A phenylalanine on one strand of the target, an ISAs1 family transposase from Cyanophyceae, sits where the heavy chain (HC) and light chain (LC) of an antibody Fv both reach it.

Target, possibly a single domain: MVKSGNDYLAALKGNQPNLFKDVQKNFKPEFTFKQINKGHGRIEKRHVSICQNLDSIRPWPGLTTLIQVKSERQVFTHNVIEVTTETRYYISSLS

Starting Fv: VH: QVQLQQPGAELVKPGASVKLSCKASGYTSTRYNINWVKQRPGQGLEWIGNIISVLDTIHYNEKFKNKATLTVDTSSSTAYMQLSSLTSDDSAVYYCANLYNGIWYWGQGTLVTVSA VL: DIVMTQAAPSVPVTPGESVSISCRSSKSLVHFNGDILLYWFLQRPGQSPQLLIYRVSERFSGVPDRFSGSGSGTAFTLRISRVEAEDVGVYYCLQNQDENPTFGAGTKLELK

That residue is Phe31. Binder residues carry an HC or LC label, and unlabelled residues belong to the target. Numbering is sequential along each chain. All structures and binding outcomes here are computed rather than measured. Each step mutates the template, the best design so far.

## Step 1: HC 101 and LC 32

We change HC asparagine 101 to threonine and LC phenylalanine 32 to leucine. The asparagine, in CDR-H3, hydrogen-bonds to Glu30 and Asn53; the phenylalanine, in CDR-L1, touches Gln68 and Lys70.

Computed binding goes up, and both mutations enter the template. The threonine keeps the backbone bond to Glu30 and lies against Gln52 and Asn53, while the leucine retains only Lys70. Neither mutation can be credited alone.

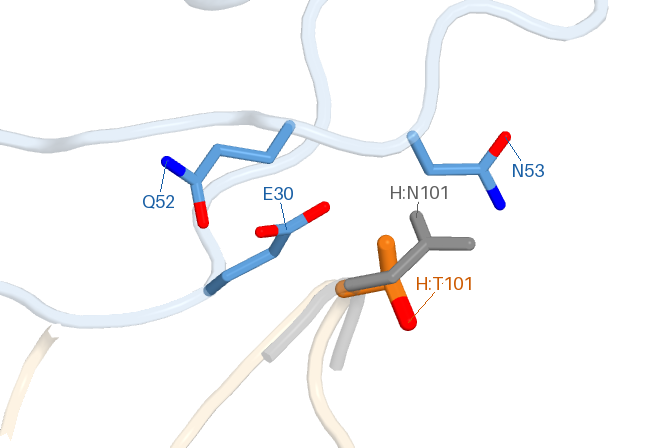
HC asparagine 101 (gray) to threonine (orange), with target residues Glu30, Gln52 and Asn53 in blue. Here and below, any dashes link polar atoms that lie close in one sampled model; the text goes by what most predictions agree on, which may be fewer bonds.

## Step 2: LC 101

The mutation is LC proline 101 to leucine, at a CDR-L3 position touching Phe31. It is predicted to stabilize the complex and is kept. Leucine meets the same ring, and its flexible aliphatic side chain probably fits it better.

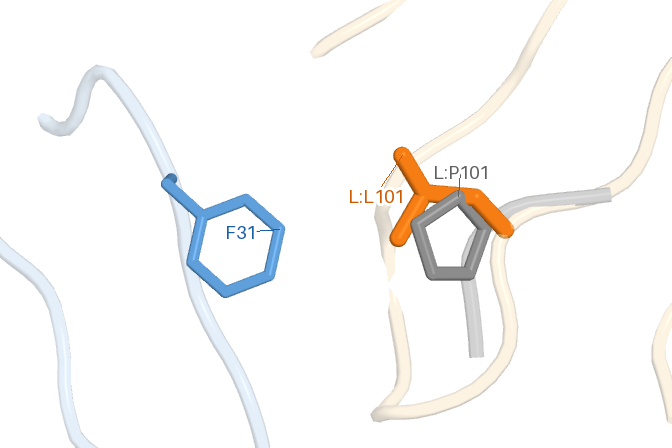
LC proline 101 to leucine, beside Phe31.

## Step 3: HC 32 and LC 32

HC tyrosine 32 to asparagine, in CDR-H1, accompanies the reversion of LC leucine 32 to phenylalanine. The tyrosine has no lasting target contact, and the leucine touches Lys70.

The pair is computed to be favorable and is carried forward. The asparagine hydrogen-bonds to Gln52 and touches Ser95, while the phenylalanine spans His47 and Lys70. Either the polar bond or the broader packing could explain the gain.

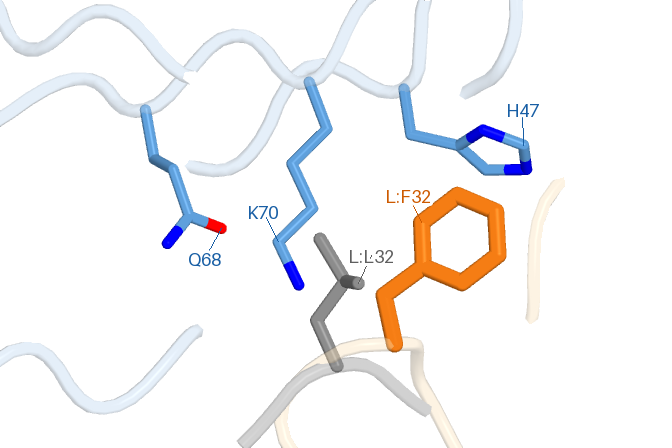
LC leucine 32 to phenylalanine, with His47, Gln68 and Lys70.

## Step 4: LC 101

Next comes LC leucine 101 to aspartate, where the leucine rests on Phe31. Computed binding goes down, so the template stands. Aspartate only grazes the ring, and a charge is probably costly in this nonpolar spot.

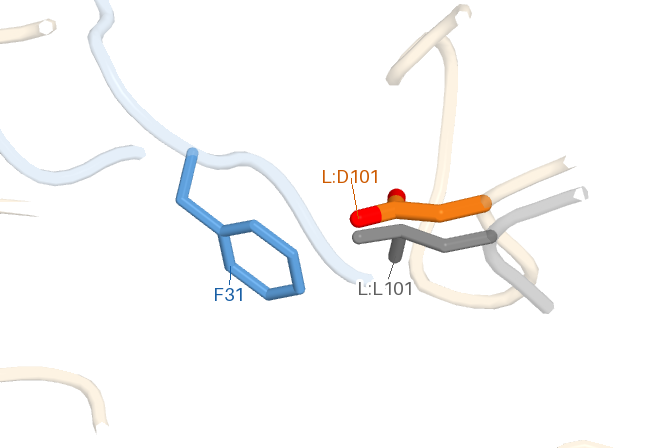
LC leucine 101 to aspartate, beside Phe31.

## Step 5: LC 96

We mutate LC asparagine 96 to threonine. This CDR-L3 asparagine contacts Phe31 and hydrogen-bonds to the Thr32 backbone.

The mutation is predicted to destabilize the complex greatly and is dropped. Threonine still touches Phe31 and bonds to the Glu30 and Thr32 backbones, so its own contacts do not explain the loss. Its branched shape may disturb packing nearby.

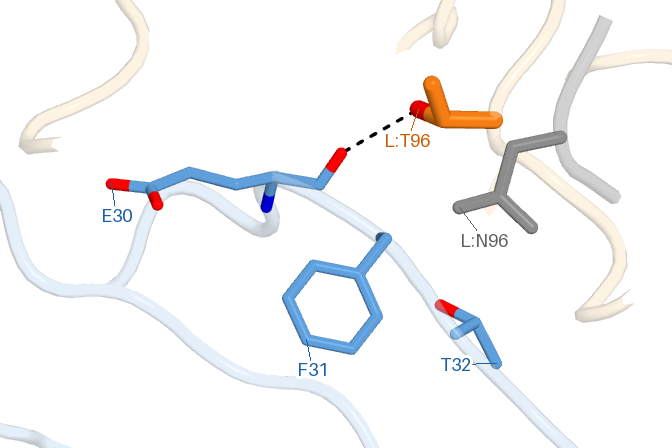
LC asparagine 96 to threonine, with Glu30, Phe31 and Thr32.

## Step 6: HC 32 and LC 31

HC asparagine 32 to tyrosine is paired with LC histidine 31 to tyrosine. The asparagine engages Gln52 and Ser95; the CDR-L1 histidine touches Pro29 and Thr32 and hydrogen-bonds to Ser49.

The combination is computed to be unfavorable, and neither mutation is kept. HC Tyr32 finds no steady partner, and LC Tyr31 meets only His47. Lost hydrogen bonds at either position may contribute.

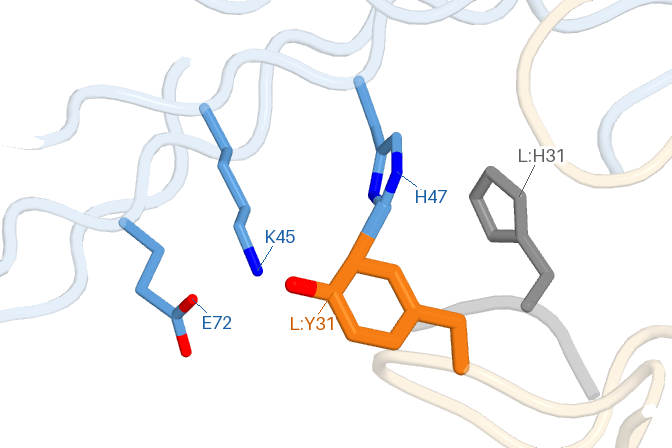
LC histidine 31 to tyrosine, with Lys45, His47 and Glu72, and the old binder overlaid on the new pose.

## Step 7: HC 52

HC isoleucine 52 to valine shortens a CDR-H2 side chain that touches Phe31, Phe33 and Ile50. Computed binding is essentially unchanged, and the template keeps isoleucine. Valine reaches only Phe31, but HC Val54 picks up Ile50, which may compensate.

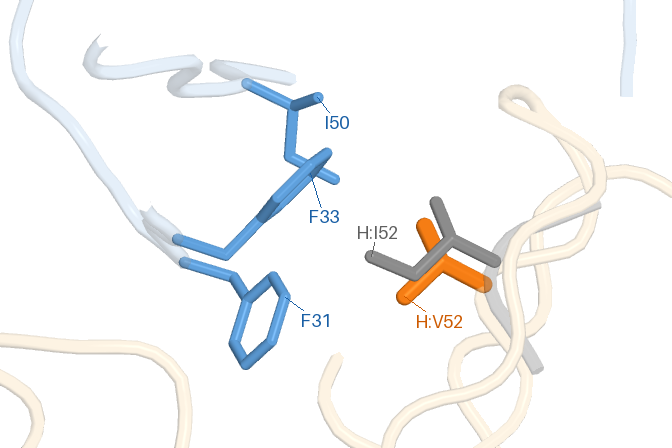
HC isoleucine 52 to valine, with Phe31, Phe33 and Ile50.

## Step 8: HC 32 and HC 101

We revert HC asparagine 32 to tyrosine and HC threonine 101 to asparagine. Both outgoing residues contact Gln52, and the threonine also engages Glu30 and Asn53.

Computed binding goes down, and the pair is discarded. The tyrosine lacks a stable contact, while HC Asn101 holds only a backbone bond to Gln52. Poorer side-chain contact around Gln52 is a plausible cause.

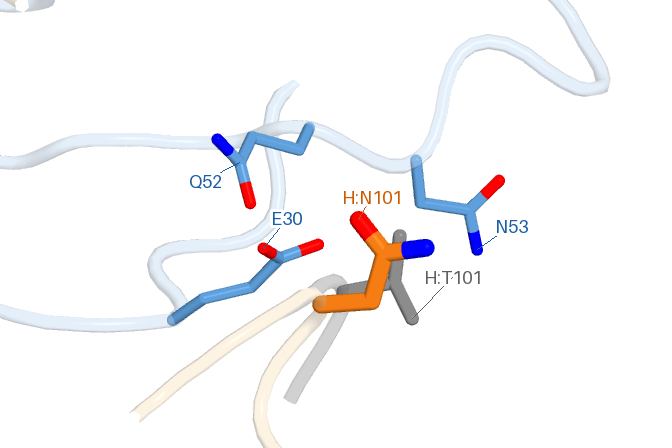
HC threonine 101 to asparagine, with Glu30, Gln52 and Asn53.

## Step 9: LC 96

LC asparagine 96 to tryptophan replaces the small amide that meets Phe31 and the Thr32 backbone. This is computed to be strongly unfavorable, so asparagine stays. Tryptophan touches Phe31 but loses the hydrogen bond, and HC Leu55 leaves Ile67. Its bulk may shift the wider interface.

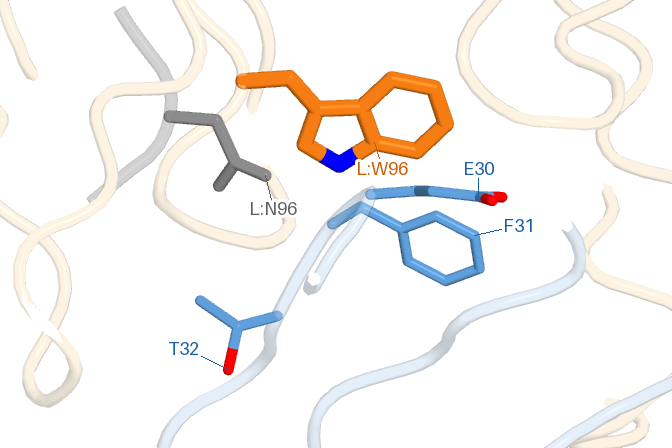
LC asparagine 96 to tryptophan, with Glu30, Phe31 and Thr32.

## Step 10: HC 33 and LC 96

HC asparagine 33 to isoleucine, in CDR-H1, joins LC asparagine 96 to threonine. The HC asparagine only brushes Phe31; the LC one contacts Phe31 and Thr32.

Computed binding goes down sharply, leaving the template unchanged. The isoleucine reaches Ile50 and the threonine bonds to the Glu30 backbone, but HC Leu99 and LC Leu37 lose Phe31. Step 5 suggests that the threonine could account for the drop.

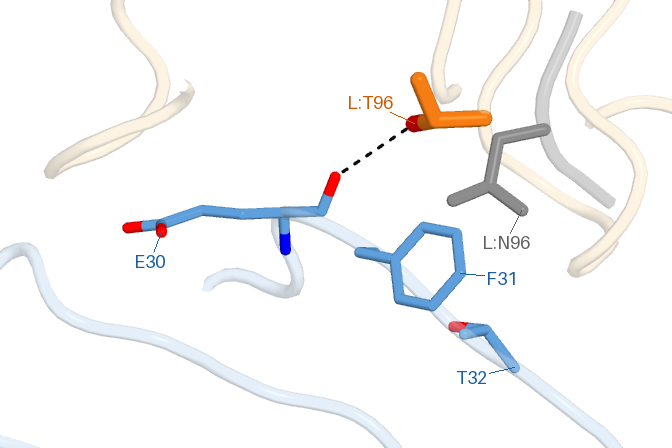
LC asparagine 96 to threonine, with Glu30, Phe31 and Thr32.

## Step 11: LC 55

In CDR-L2 we change LC arginine 55 to phenylalanine. The arginine lies along Lys28 and hydrogen-bonds to the Pro29 backbone.

The mutation is predicted to destabilize the complex and is set aside. The ring keeps Lys28 but cannot donate a hydrogen bond, which likely explains the loss.

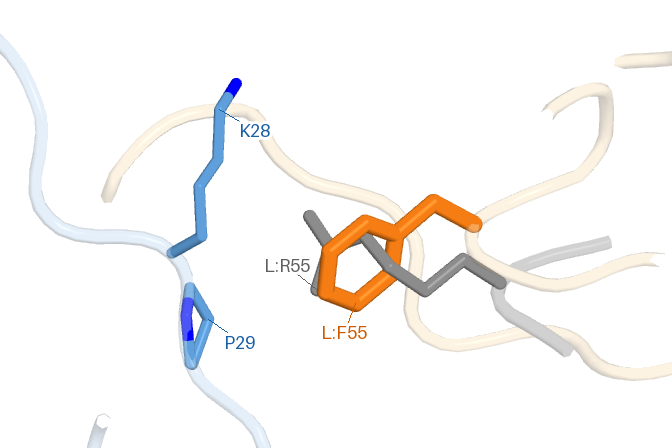
LC arginine 55 to phenylalanine, with Lys28 and Pro29.

## Step 12: HC 101

HC threonine 101 to glutamate alters the residue that bonds to Glu30 and touches Gln52 and Asn53. The result is computed to be unfavorable, and threonine remains. Glutamate engages only Gln52, perhaps because the like charge of Glu30 repels it.

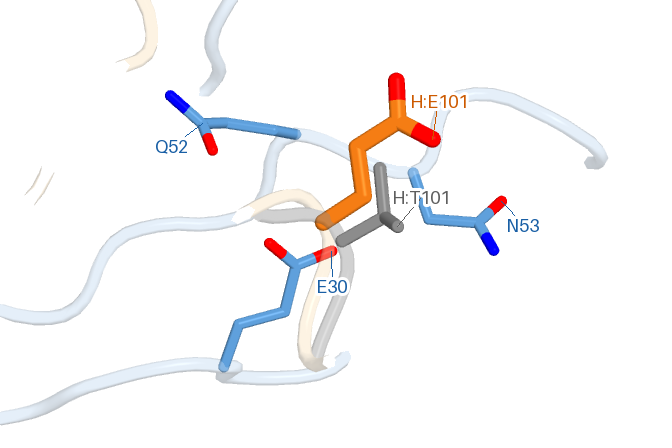
HC threonine 101 to glutamate, with Glu30, Gln52 and Asn53.

## Step 13: HC 101 and LC 37

We combine HC threonine 101 to isoleucine with LC leucine 37 to glutamine. The threonine meets Glu30, Gln52 and Asn53; the CDR-L1 leucine covers Pro29, Glu30 and Phe31.

Computed binding goes down, and neither is adopted. Isoleucine loses Gln52, glutamine keeps only Pro29, and LC Tyr39 loses its bond to the Glu30 backbone. Thinner packing at either site could be responsible.

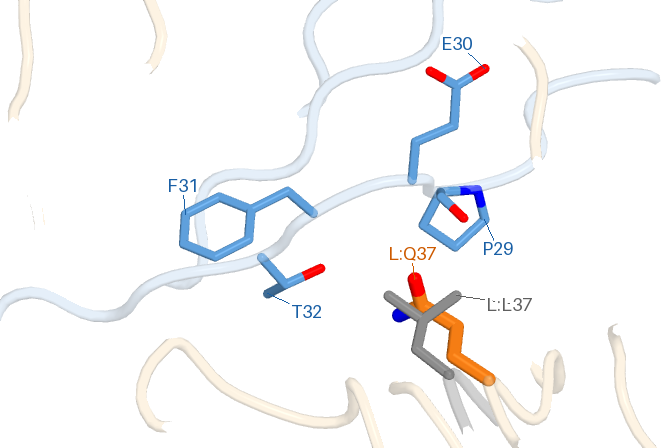
LC leucine 37 to glutamine, with Pro29, Glu30, Phe31 and Thr32.

## Step 14: LC 101

LC leucine 101 to phenylalanine makes an aliphatic neighbor of Phe31 aromatic. It is predicted to destabilize the complex, so leucine stays. The new ring touches Phe31, but HC Leu99 no longer does, suggesting crowding.

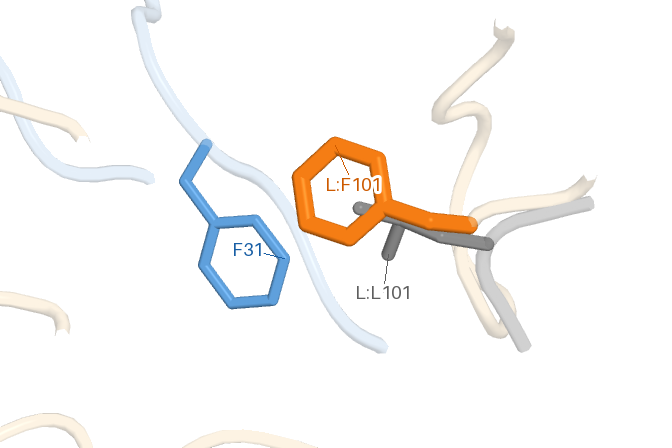
LC leucine 101 to phenylalanine, beside Phe31.

## Step 15: HC 50 and HC 55

CDR-H2 receives HC asparagine 50 to tyrosine and HC leucine 55 to glutamine. The asparagine hardly reaches Phe31, while the leucine nestles among Phe33, Ile50 and Ile67.

The pair is computed to be highly unfavorable and is dropped. Tyrosine contacts Phe31 and Phe33; glutamine keeps Phe33 and gains a backbone bond to Gln35, but leaves both isoleucines. Uncovering this hydrophobic patch is probably costly, though the tyrosine's bulk may also matter.

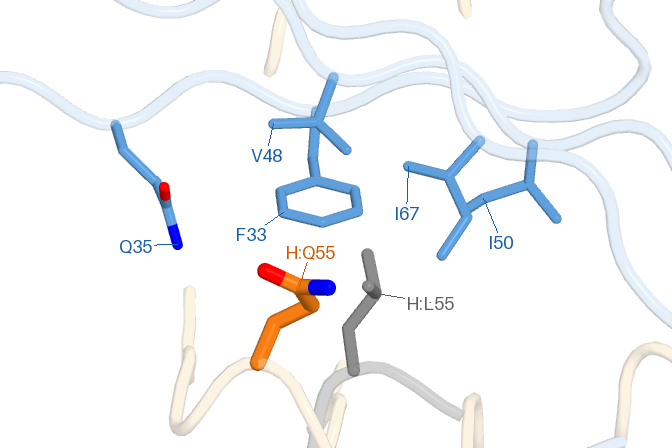
HC leucine 55 to glutamine, with Phe33, Gln35, Val48, Ile50 and Ile67.

## Step 16: HC 101 and LC 97

HC threonine 101 to asparagine comes with LC glutamine 97 to phenylalanine, in CDR-L3. The threonine contacts Glu30, Gln52 and Asn53, whereas the glutamine merely skims Thr32.

Computed binding goes down, and the template holds. The asparagine bonds to Glu30 and Asn53 but loses Gln52, and the phenylalanine finds no new partner. Either the lost packing or an unused hydrophobic ring may be the cause.

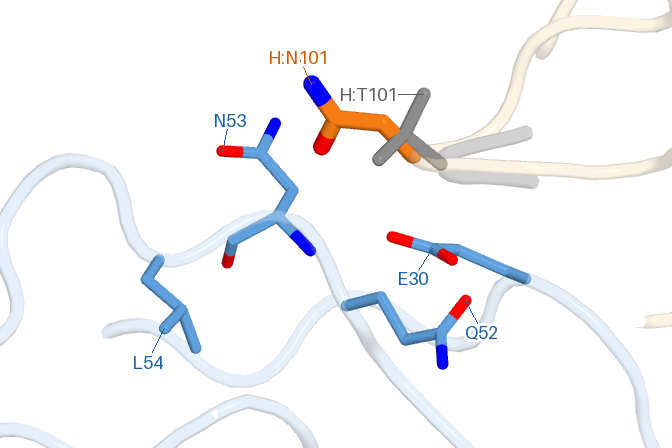
HC threonine 101 to asparagine, with Glu30, Gln52, Asn53 and Leu54.

## Step 17: HC 101 and LC 96

We change HC threonine 101 to asparagine and LC asparagine 96 to threonine. The outgoing HC residue meets Glu30, Gln52 and Asn53, and the LC one meets Phe31 and Thr32.

Together they are predicted to destabilize the complex severely and are not kept. HC Asn101 has only a backbone bond to Gln52. LC Thr96 repeats its contacts from step 5 and probably causes much of the loss.

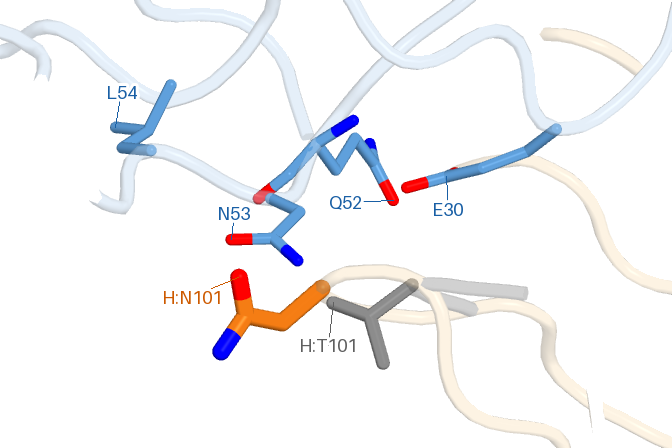
HC threonine 101 to asparagine, with Glu30, Gln52, Asn53 and Leu54.

## What the target wants

The best design is the template from step 3: VH: QVQLQQPGAELVKPGASVKLSCKASGYTSTRNNINWVKQRPGQGLEWIGNIISVLDTIHYNEKFKNKATLTVDTSSSTAYMQLSSLTSDDSAVYYCANLYTGIWYWGQGTLVTVSA VL: DIVMTQAAPSVPVTPGESVSISCRSSKSLVHFNGDILLYWFLQRPGQSPQLLIYRVSERFSGVPDRFSGSGSGTAFTLRISRVEAEDVGVYYCLQNQDENLTFGAGTKLELK

It carries HC tyrosine 32 to asparagine, HC asparagine 101 to threonine and LC proline 101 to leucine. Its computed binding is far better than the starting design's, and its interface is predicted with moderate confidence.

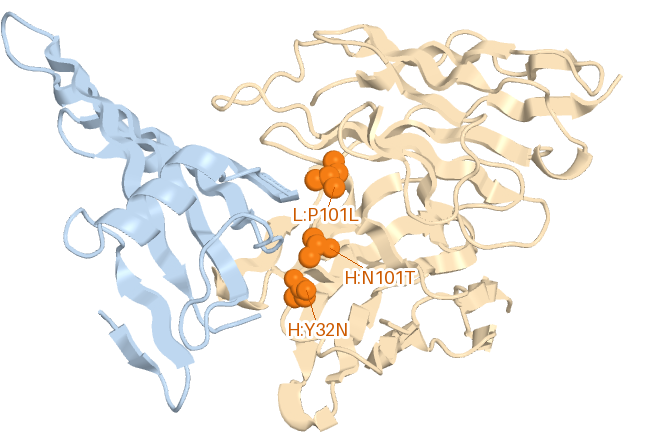
The final complex, with the target pale blue, the binder pale orange and side chains that differ from the start as orange spheres.

The predictions favor aliphatic side chains around Phe31, supplied by HC Ile52, HC Leu99, LC Leu37 and LC Leu101. At LC 101, leucine outperforms proline, aspartate and phenylalanine, while HC 52 tolerates valine. HC Leu55 extends this nonpolar surface over Phe33, Ile50 and Ile67.

Around that core, they favor hydrogen bonds to the target backbone from LC Asn96 and LC Arg55. Small, neutral polar residues, HC Asn32 and HC Thr101, appear to suit Gln52, although that evidence comes mostly from paired mutations. The predictions argue against acidic residues at HC 101 or LC 101, against phenylalanine at LC 55, and especially against threonine or tryptophan in place of LC Asn96.